Nanobody mutations against a muconolactone isomerase domain-containing protein

The starting design is a 118-residue nanobody that sits against its target through CDR2, CDR3 and a little of the framework. The target is a muconolactone isomerase domain-containing protein from Intrasporangiaceae, or possibly one domain of it. All structures and binding effects here are computed, and none is measured in a laboratory.

Target: MKVLAISSNIGDTSALLADEAAEVDDLVRRGIALQVLVKADWSGAALLLEVPDLETARATVVALPIAAHGLTRFELTPVVEVPTPGSGDAGRAAEPRGHAG

Starting design: QVKLEESGGGLVQAGGSLRLSCAASGRTSSLVNVGWFRQTPGKERELVAAILLSVGSTHYADSVKGRFTISRDNAKSTVYLQMNSLKPEDTAVYYCAAGEKPFYFDYWGPGTQVTVSS

Here is the predicted structure of the unmutated complex.
Amino acid sequence: MKVLAISSNIGDTSALLADEAAEVDDLVRRGIALQVLVKADWSGAALLLEVPDLETARATVVALPIAAHGLTRFELTPVVEVPTPGSGDAGRAAEPRGHAG
Amino acid sequence: QVKLEESGGGLVQAGGSLRLSCAASGRTSSLVNVGWFRQTPGKERELVAAILLSVGSTHYADSVKGRFTISRDNAKSTVYLQMNSLKPEDTAVYYCAAGEKPFYFDYWGPGTQVTVSS
Repeated sequence: MKVLAISSNIGDTSALLADEAAEVDDLVRRGIALQVLVKADWSGAALLLEVPDLETARATVVALPIAAHGLTRFELTPVVEVPTPGSGDAGRAAEPRGHAG
Repeated sequence: QVKLEESGGGLVQAGGSLRLSCAASGRTSSLVNVGWFRQTPGKERELVAAILLSVGSTHYADSVKGRFTISRDNAKSTVYLQMNSLKPEDTAVYYCAAGEKPFYFDYWGPGTQVTVSS
């Protein structure tokens, strides 16, 4: 199932940003995070997760460094994809360490 | 290739001000963020301030909020750190860093020493 996970920071995340980025990259490499967005005001992020169930989505995000230190809260919303041109496996293949613009 | 070079470090009395500059050269069009880190001996580097280049939004560590200001000059590919109301605790090597993904810092300058005397 797909779950949209949106975080809202509630403390100073500065010391954990590098660790957070590394763990999110690992989720991308493992196919757990399908898309990663950051809020333009530095106040949080959005992850599109591919997981078996909502409990797995919650366990995944609370283990990330910022949430594990109590410095952010995630809202989890199960979602379904609406097919569009280029949806699904479309787009560039094989960017396991690619740079998102 | 991106190269970063800091300038503006030095010795200042507590309560004083310094302005650090970070000049970026090379393939700078791919950069999405720039940040300032600091490091004291025996400790890990800590993020002090950062800017997202596309929107100009800024982030500060709580320890410097209200005293430090990050800004940029797009015409010269230069990022600044204005440091006001300096404390001895701000004594560190300050590093400019930049990345091609949000919150990633792949390129680093050699660092500039800031020393705040009591």

Numbering runs sequentially along each chain rather than by an antibody scheme, and all mutations are in the binder. In CDR2, A50, L52, S57 and H59 gather around W42, a tryptophan in a target loop. In CDR3, P102 and F103 lie against V38 on a target strand, while K101 and Y104 reach D25 on a target helix. Framework L47 rests on target S14 and L17, and framework D62 meets target D12 despite their like charges. This is the first working design, and each new design is built on and compared with the best one so far.

L52->T + D106->Q changes a leucine lying against target W42 and a CDR3 aspartate with no lasting target contact. The predicted verdict is destabilizing for binding. No reliable pose emerges. A short, polar threonine may cover the tryptophan poorly, but the two effects cannot be separated.

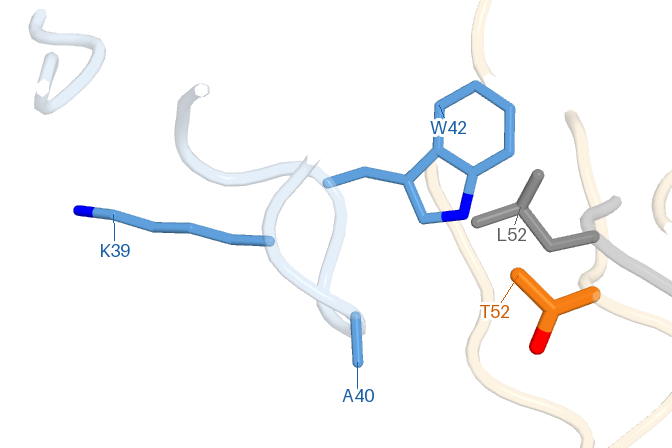
L52->T near target K39, A40 and W42, with the old side chain gray, the new one orange and target residues blue. In every panel, a dashed line is a polar contact in that particular model; the text goes by what most predictions agree on, which may be fewer bonds.

L52->M + V55->D replaces the same leucine along with a CDR2 valine that grazes target A40. Engagement with the target likely fades, and the binder's placement is again uncertain. Either methionine's flexibility or the new charge beside the target loop could be responsible.

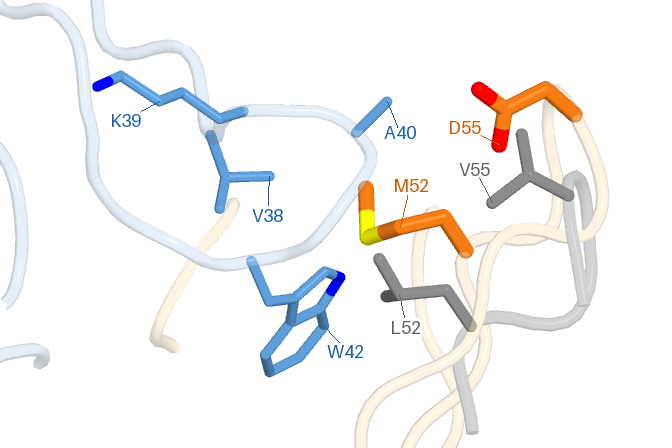
L52->M + V55->D with target V38, K39, A40 and W42.

Y104->H replaces a tyrosine that lies against target A21 and D25, hydrogen bonding to D25 and to the backbone of A21. When it is modeled, the complex is stabilized, and this becomes the working design. Histidine still touches both residues and bonds to D25, but loses the backbone bond. The contacts do not explain the gain, though a smaller ring may fit the helix more easily.

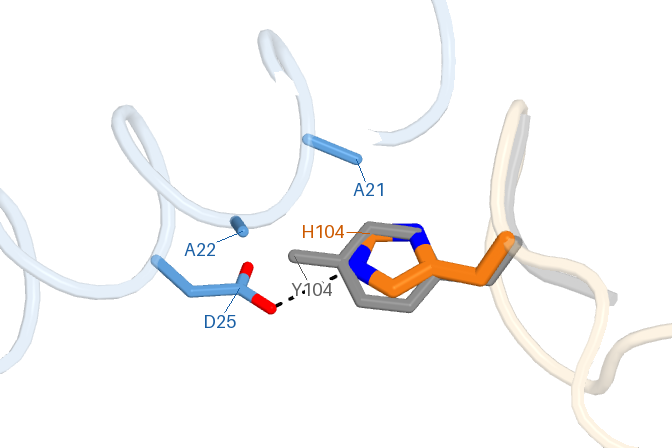
Y104->H beside target A21, A22 and D25.

S57->I replaces a serine that hydrogen bonds to the backbone of target A40 and, through both side chain and backbone, to target W42. According to the prediction, it binds far worse than the working design. There is no dependable pose to inspect, but isoleucine lacks the hydroxyl and probably crowds the loop.

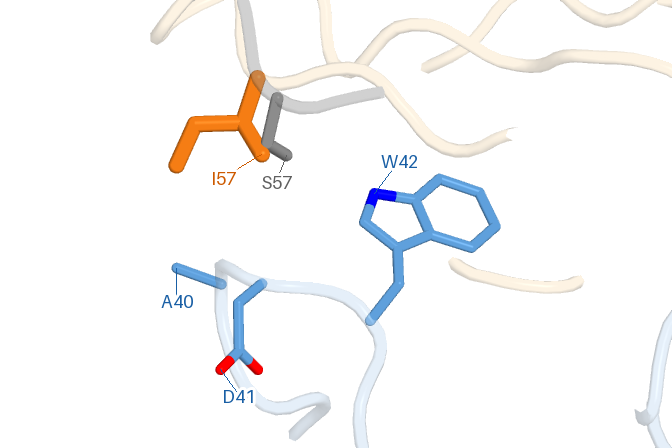
S57->I beside target A40, D41 and W42.

S57->V puts a smaller branched residue in place of that serine, with its bonds to target A40 and W42. Introducing it is expected to lower binding sharply. The binder cannot be placed with confidence. Valine is only modestly larger than serine, which suggests that the missing hydroxyl matters as well as bulk.

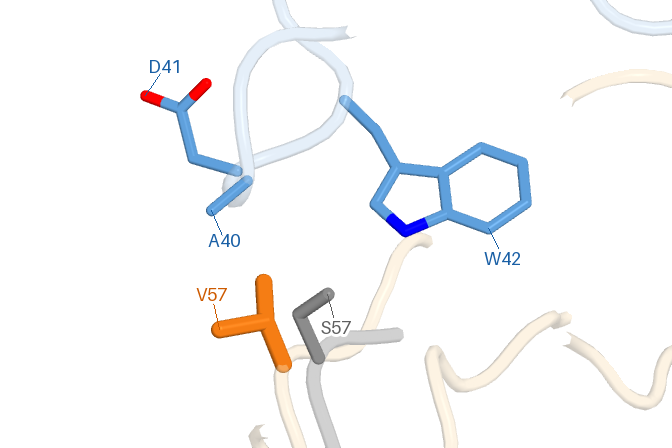
S57->V beside target A40, D41 and W42.

T58->F changes the next CDR2 residue, which only brushes target W42. The binder carrying it is predicted to underperform the working design. Phenylalanine hardly reaches W42 either, the backbone bond from binder S57 to W42 is lost, and binder E44 comes near the like charge of target D19. The ring seems to shift the binder without adding useful packing.

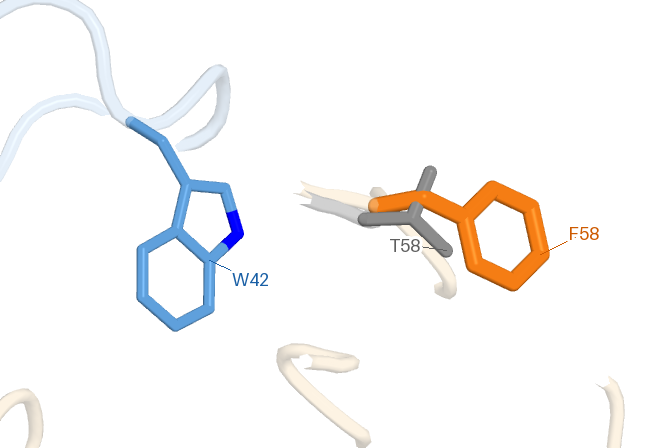
T58->F near target W42.

S57->N offers a different polar group where serine bonds to target A40 and W42. The computed verdict is strongly destabilizing, with no trustworthy pose. Asparagine can hydrogen bond, so polarity alone appears insufficient, and the site probably depends on serine's short reach and geometry.

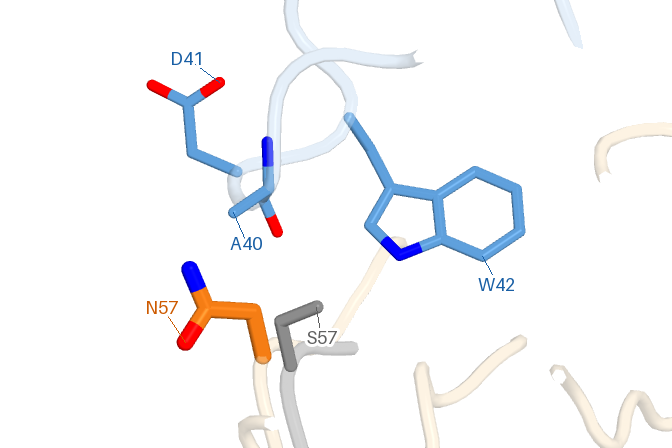
S57->N beside target A40, D41 and W42.

L52->F changes the leucine that, in the working design, rests on target A40 and W42. Engagement likely intensifies greatly, and the mutation joins H104 in the working design. Phenylalanine keeps those contacts and extends to target V38. Its broad, flat ring plausibly fills the hydrophobic surface between strand and loop better than leucine does.

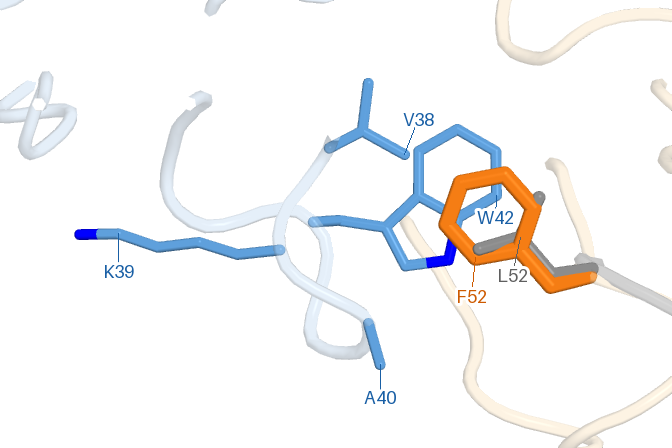
L52->F with target V38, K39, A40 and W42.

K101->R + F103->R changes a lysine salt bridged to target D25 and a phenylalanine set against target L17, V38 and W42. When the pair is modeled, the complex is greatly destabilized. The arginines keep the same partners and binder N33 now touches W42, but binder H59 and D62 lose their hydrogen bonds to target S14 and D12, respectively. Burying a charge at 103 in a hydrophobic patch is a likely cost, although neither mutation is tested alone.

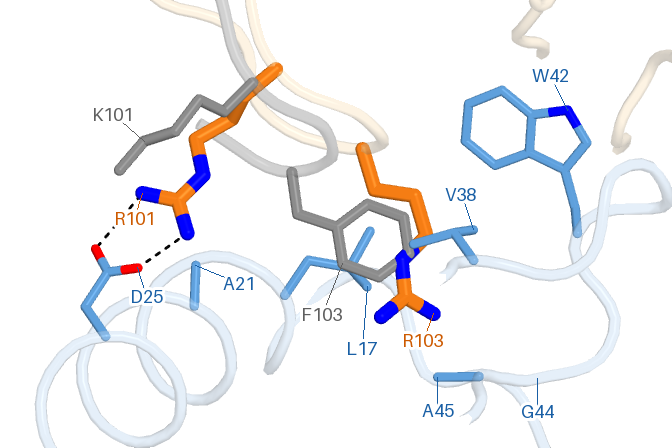
K101->R + F103->R with target L17, A21, D25, V38 and W42.

F103->L swaps the ring on target L17, V38 and W42 for an aliphatic side chain. According to the prediction, it binds about as well as the working design, and it is not carried forward. Leucine keeps V38 and W42 but falls short of L17, so a smaller hydrophobic residue appears adequate here.

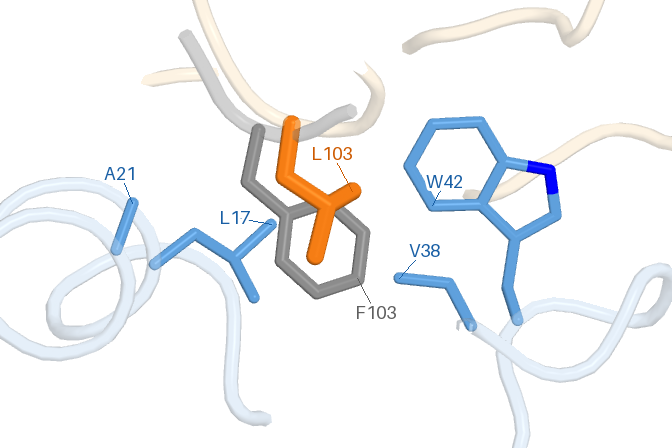
F103->L with target L17, A21, V38 and W42.

H59->L + F103->Y changes that same phenylalanine and a histidine that hydrogen bonds to target S14 and leans on W42. Introducing the pair is expected to raise binding, and both enter the working design. L59 gives up the hydrogen bond but nestles against target S14, L17 and W42, while Y103 retains L17, V38 and W42. Wider hydrophobic coverage at 59 may help, but neither mutation can be credited separately.

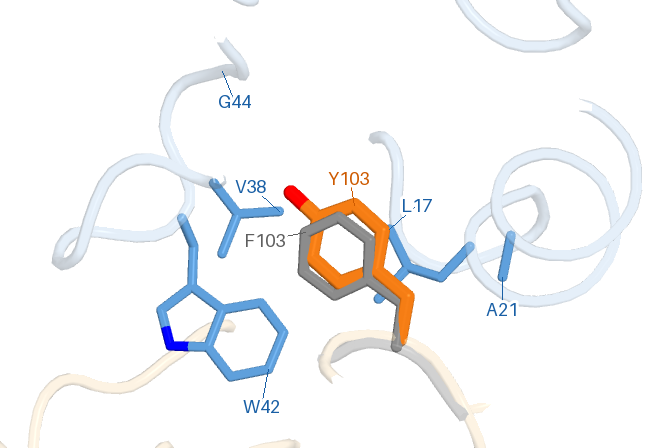
F103->Y with target L17, A21, V38 and W42.

T58->F is now made in the updated working design, where threonine still only skims target W42. This binder is predicted to underperform the working design. Phenylalanine makes glancing contact with target D41 and W42, and binder V55 settles on target A40. These contacts give no clear reason for the loss.

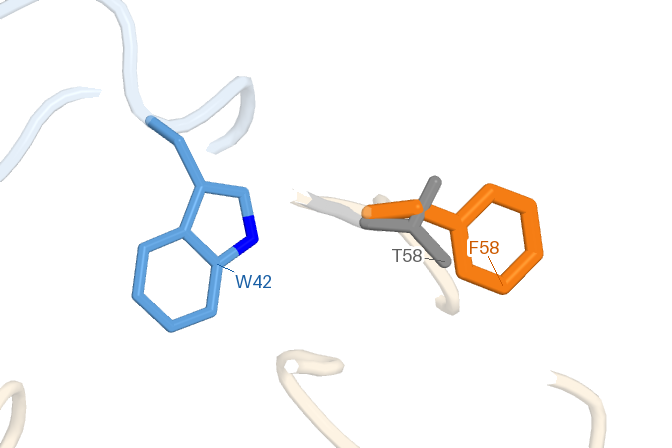
T58->F near target W42.

T58->K puts a long, charged side chain at the same position on the edge of target W42. The predicted verdict is roughly neutral, and threonine stays. Lysine also scarcely meets W42, and it can probably bend toward solvent more readily than a rigid ring.

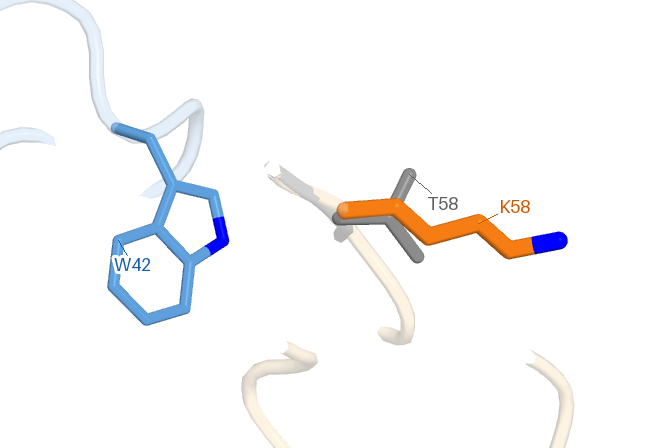
T58->K near target W42.

A50->I enlarges a CDR2 alanine that sits directly against target W42. Engagement likely fades severely, and no convincing pose is found. The alanine's methyl group probably leaves just enough room for the tryptophan, and isoleucine would intrude on that space.

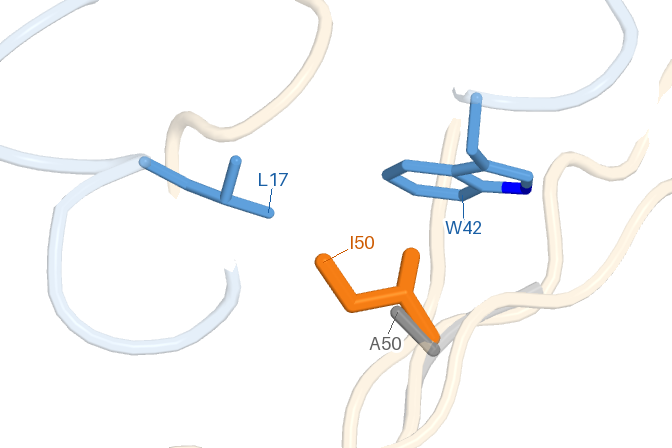
A50->I laid onto the earlier design's pose, with target L17 and W42.

Y103->L + H104->L replaces the tyrosine on target L17, V38 and W42 and the histidine that touches target A21 and bonds to D25. In the model, the complex is strongly destabilized. Both leucines preserve the packing partners, but the hydrogen bond to D25 disappears. Since leucine is tolerated at 103 in an earlier design, suspicion falls on 104, though the different background leaves this uncertain.

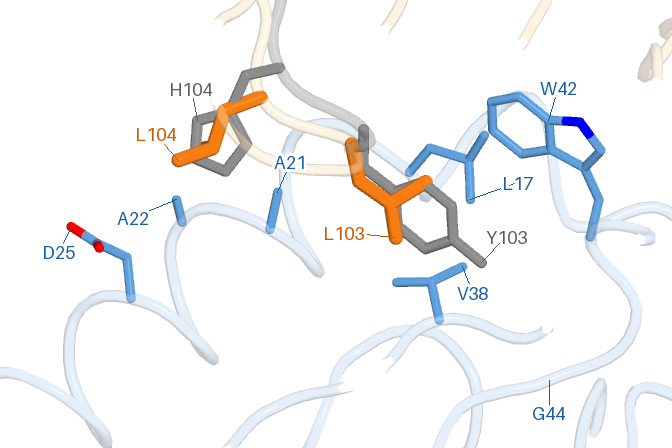
Y103->L + H104->L with target L17, A21, D25, V38 and W42.

A50->W + S57->V changes both the alanine against target W42 and the serine bonded to target A40 and W42. The prediction has it binding far worse than the working design, with no reliable placement. S57->V is already costly alone in an earlier design, so the share due to tryptophan is unknown, although crowding at 50 is plausible.

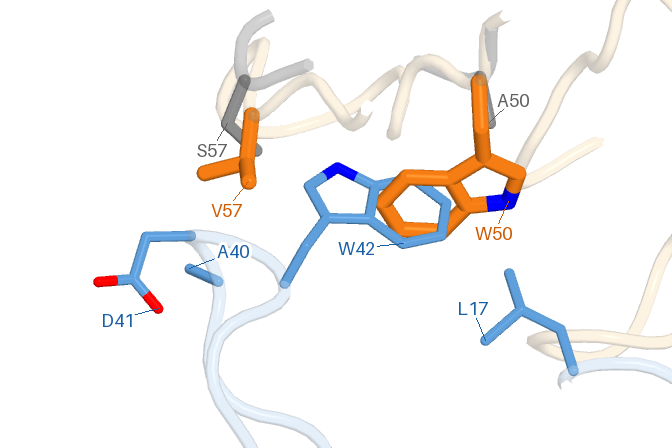
A50->W + S57->V laid onto the earlier design's pose, with target L17, A40, D41 and W42.

P102->L replaces the CDR3 proline resting on target V38. Introducing it is expected to lower binding a great deal. Leucine still touches V38, so the contacts do not account for the drop. Proline restricts the backbone and may hold CDR3 in a shape that presents its neighbors to the target.

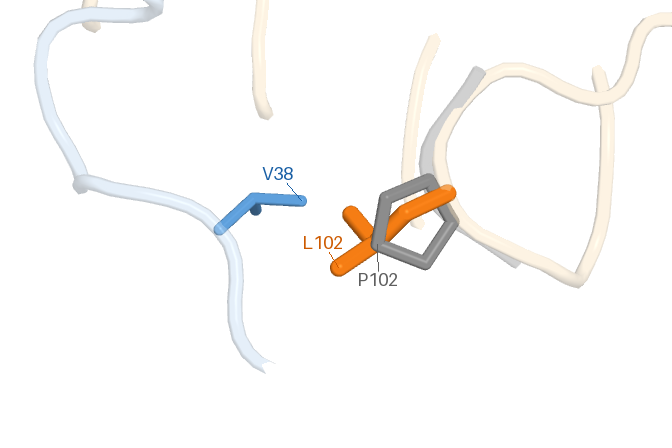
P102->L beside target V38.

S57->R places a long, positive side chain where serine bonds to target A40 and W42. The resulting binder is predicted to fall far behind the working design. Arginine lies against target A40 and D41, but the hydrogen bonds are gone and no salt bridge to D41 appears. As with the other replacements here, losing serine's close fit to the loop is the likely cause.

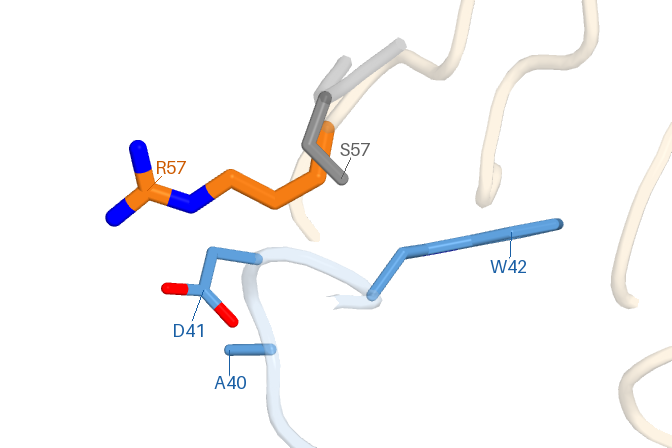
S57->R beside target A40, D41 and W42.

F52->V shrinks the side chain that spans target V38, A40 and W42. Engagement likely fades steeply. Valine reaches only W42, which supports the idea that this position needs enough hydrophobic surface to cover both strand and loop.

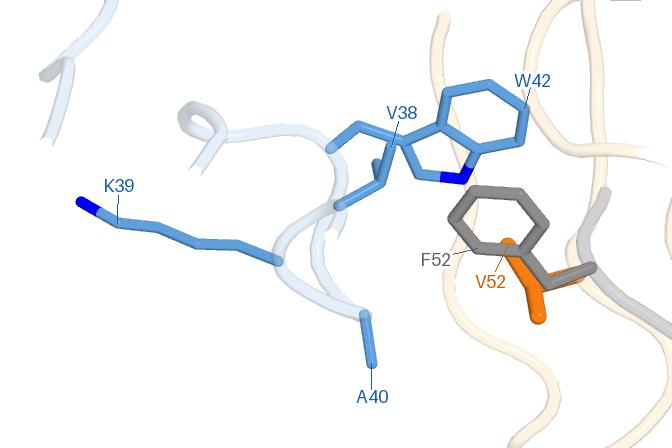
F52->V with target V38, K39, A40 and W42.

The best design overall carries L52->F + H59->L + F103->Y + Y104->H. It is predicted to bind far better than the starting design, and its interface is modeled with confidence.

Final design: QVKLEESGGGLVQAGGSLRLSCAASGRTSSLVNVGWFRQTPGKERELVAAIFLSVGSTLYADSVKGRFTISRDNAKSTVYLQMNSLKPEDTAVYYCAAGEKPYHFDYWGPGTQVTVSS

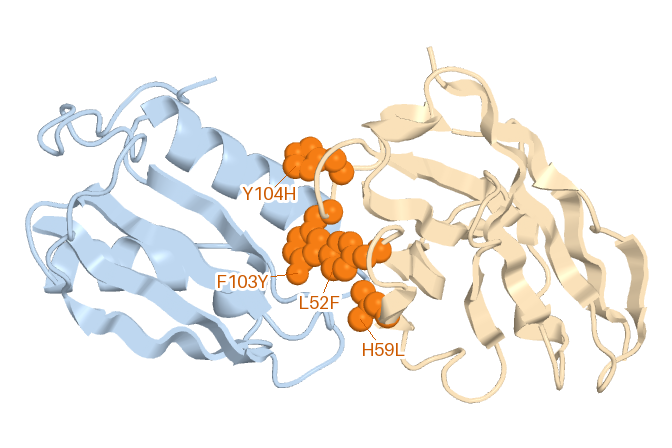
The whole final complex, with the target pale blue, the binder pale orange and the side chains that differ from the start as orange spheres.

The predictions favor a binder that surrounds target W42 and covers nearby L17, V38 and A40 with well-fitted hydrophobic side chains. On the binder, that means a broad ring such as phenylalanine at 52, a small alanine at 50 and an uncharged, largely hydrophobic residue at 103, with L59 and Y103 favored as a pair. They also favor specific polar contacts around this patch: serine at 57 for the target loop, and K101 and histidine at 104 for target D25, with proline kept at 102. Framework L47 and D62 remain at the interface but are untested.

The changes to avoid, by these predictions, are added bulk at 50, a small residue at 52, a phenylalanine at 58 and the loss of S57 or P102. A charge at 103 and a side chain at 104 that cannot hydrogen bond also look unfavorable, although that evidence comes only from paired mutations.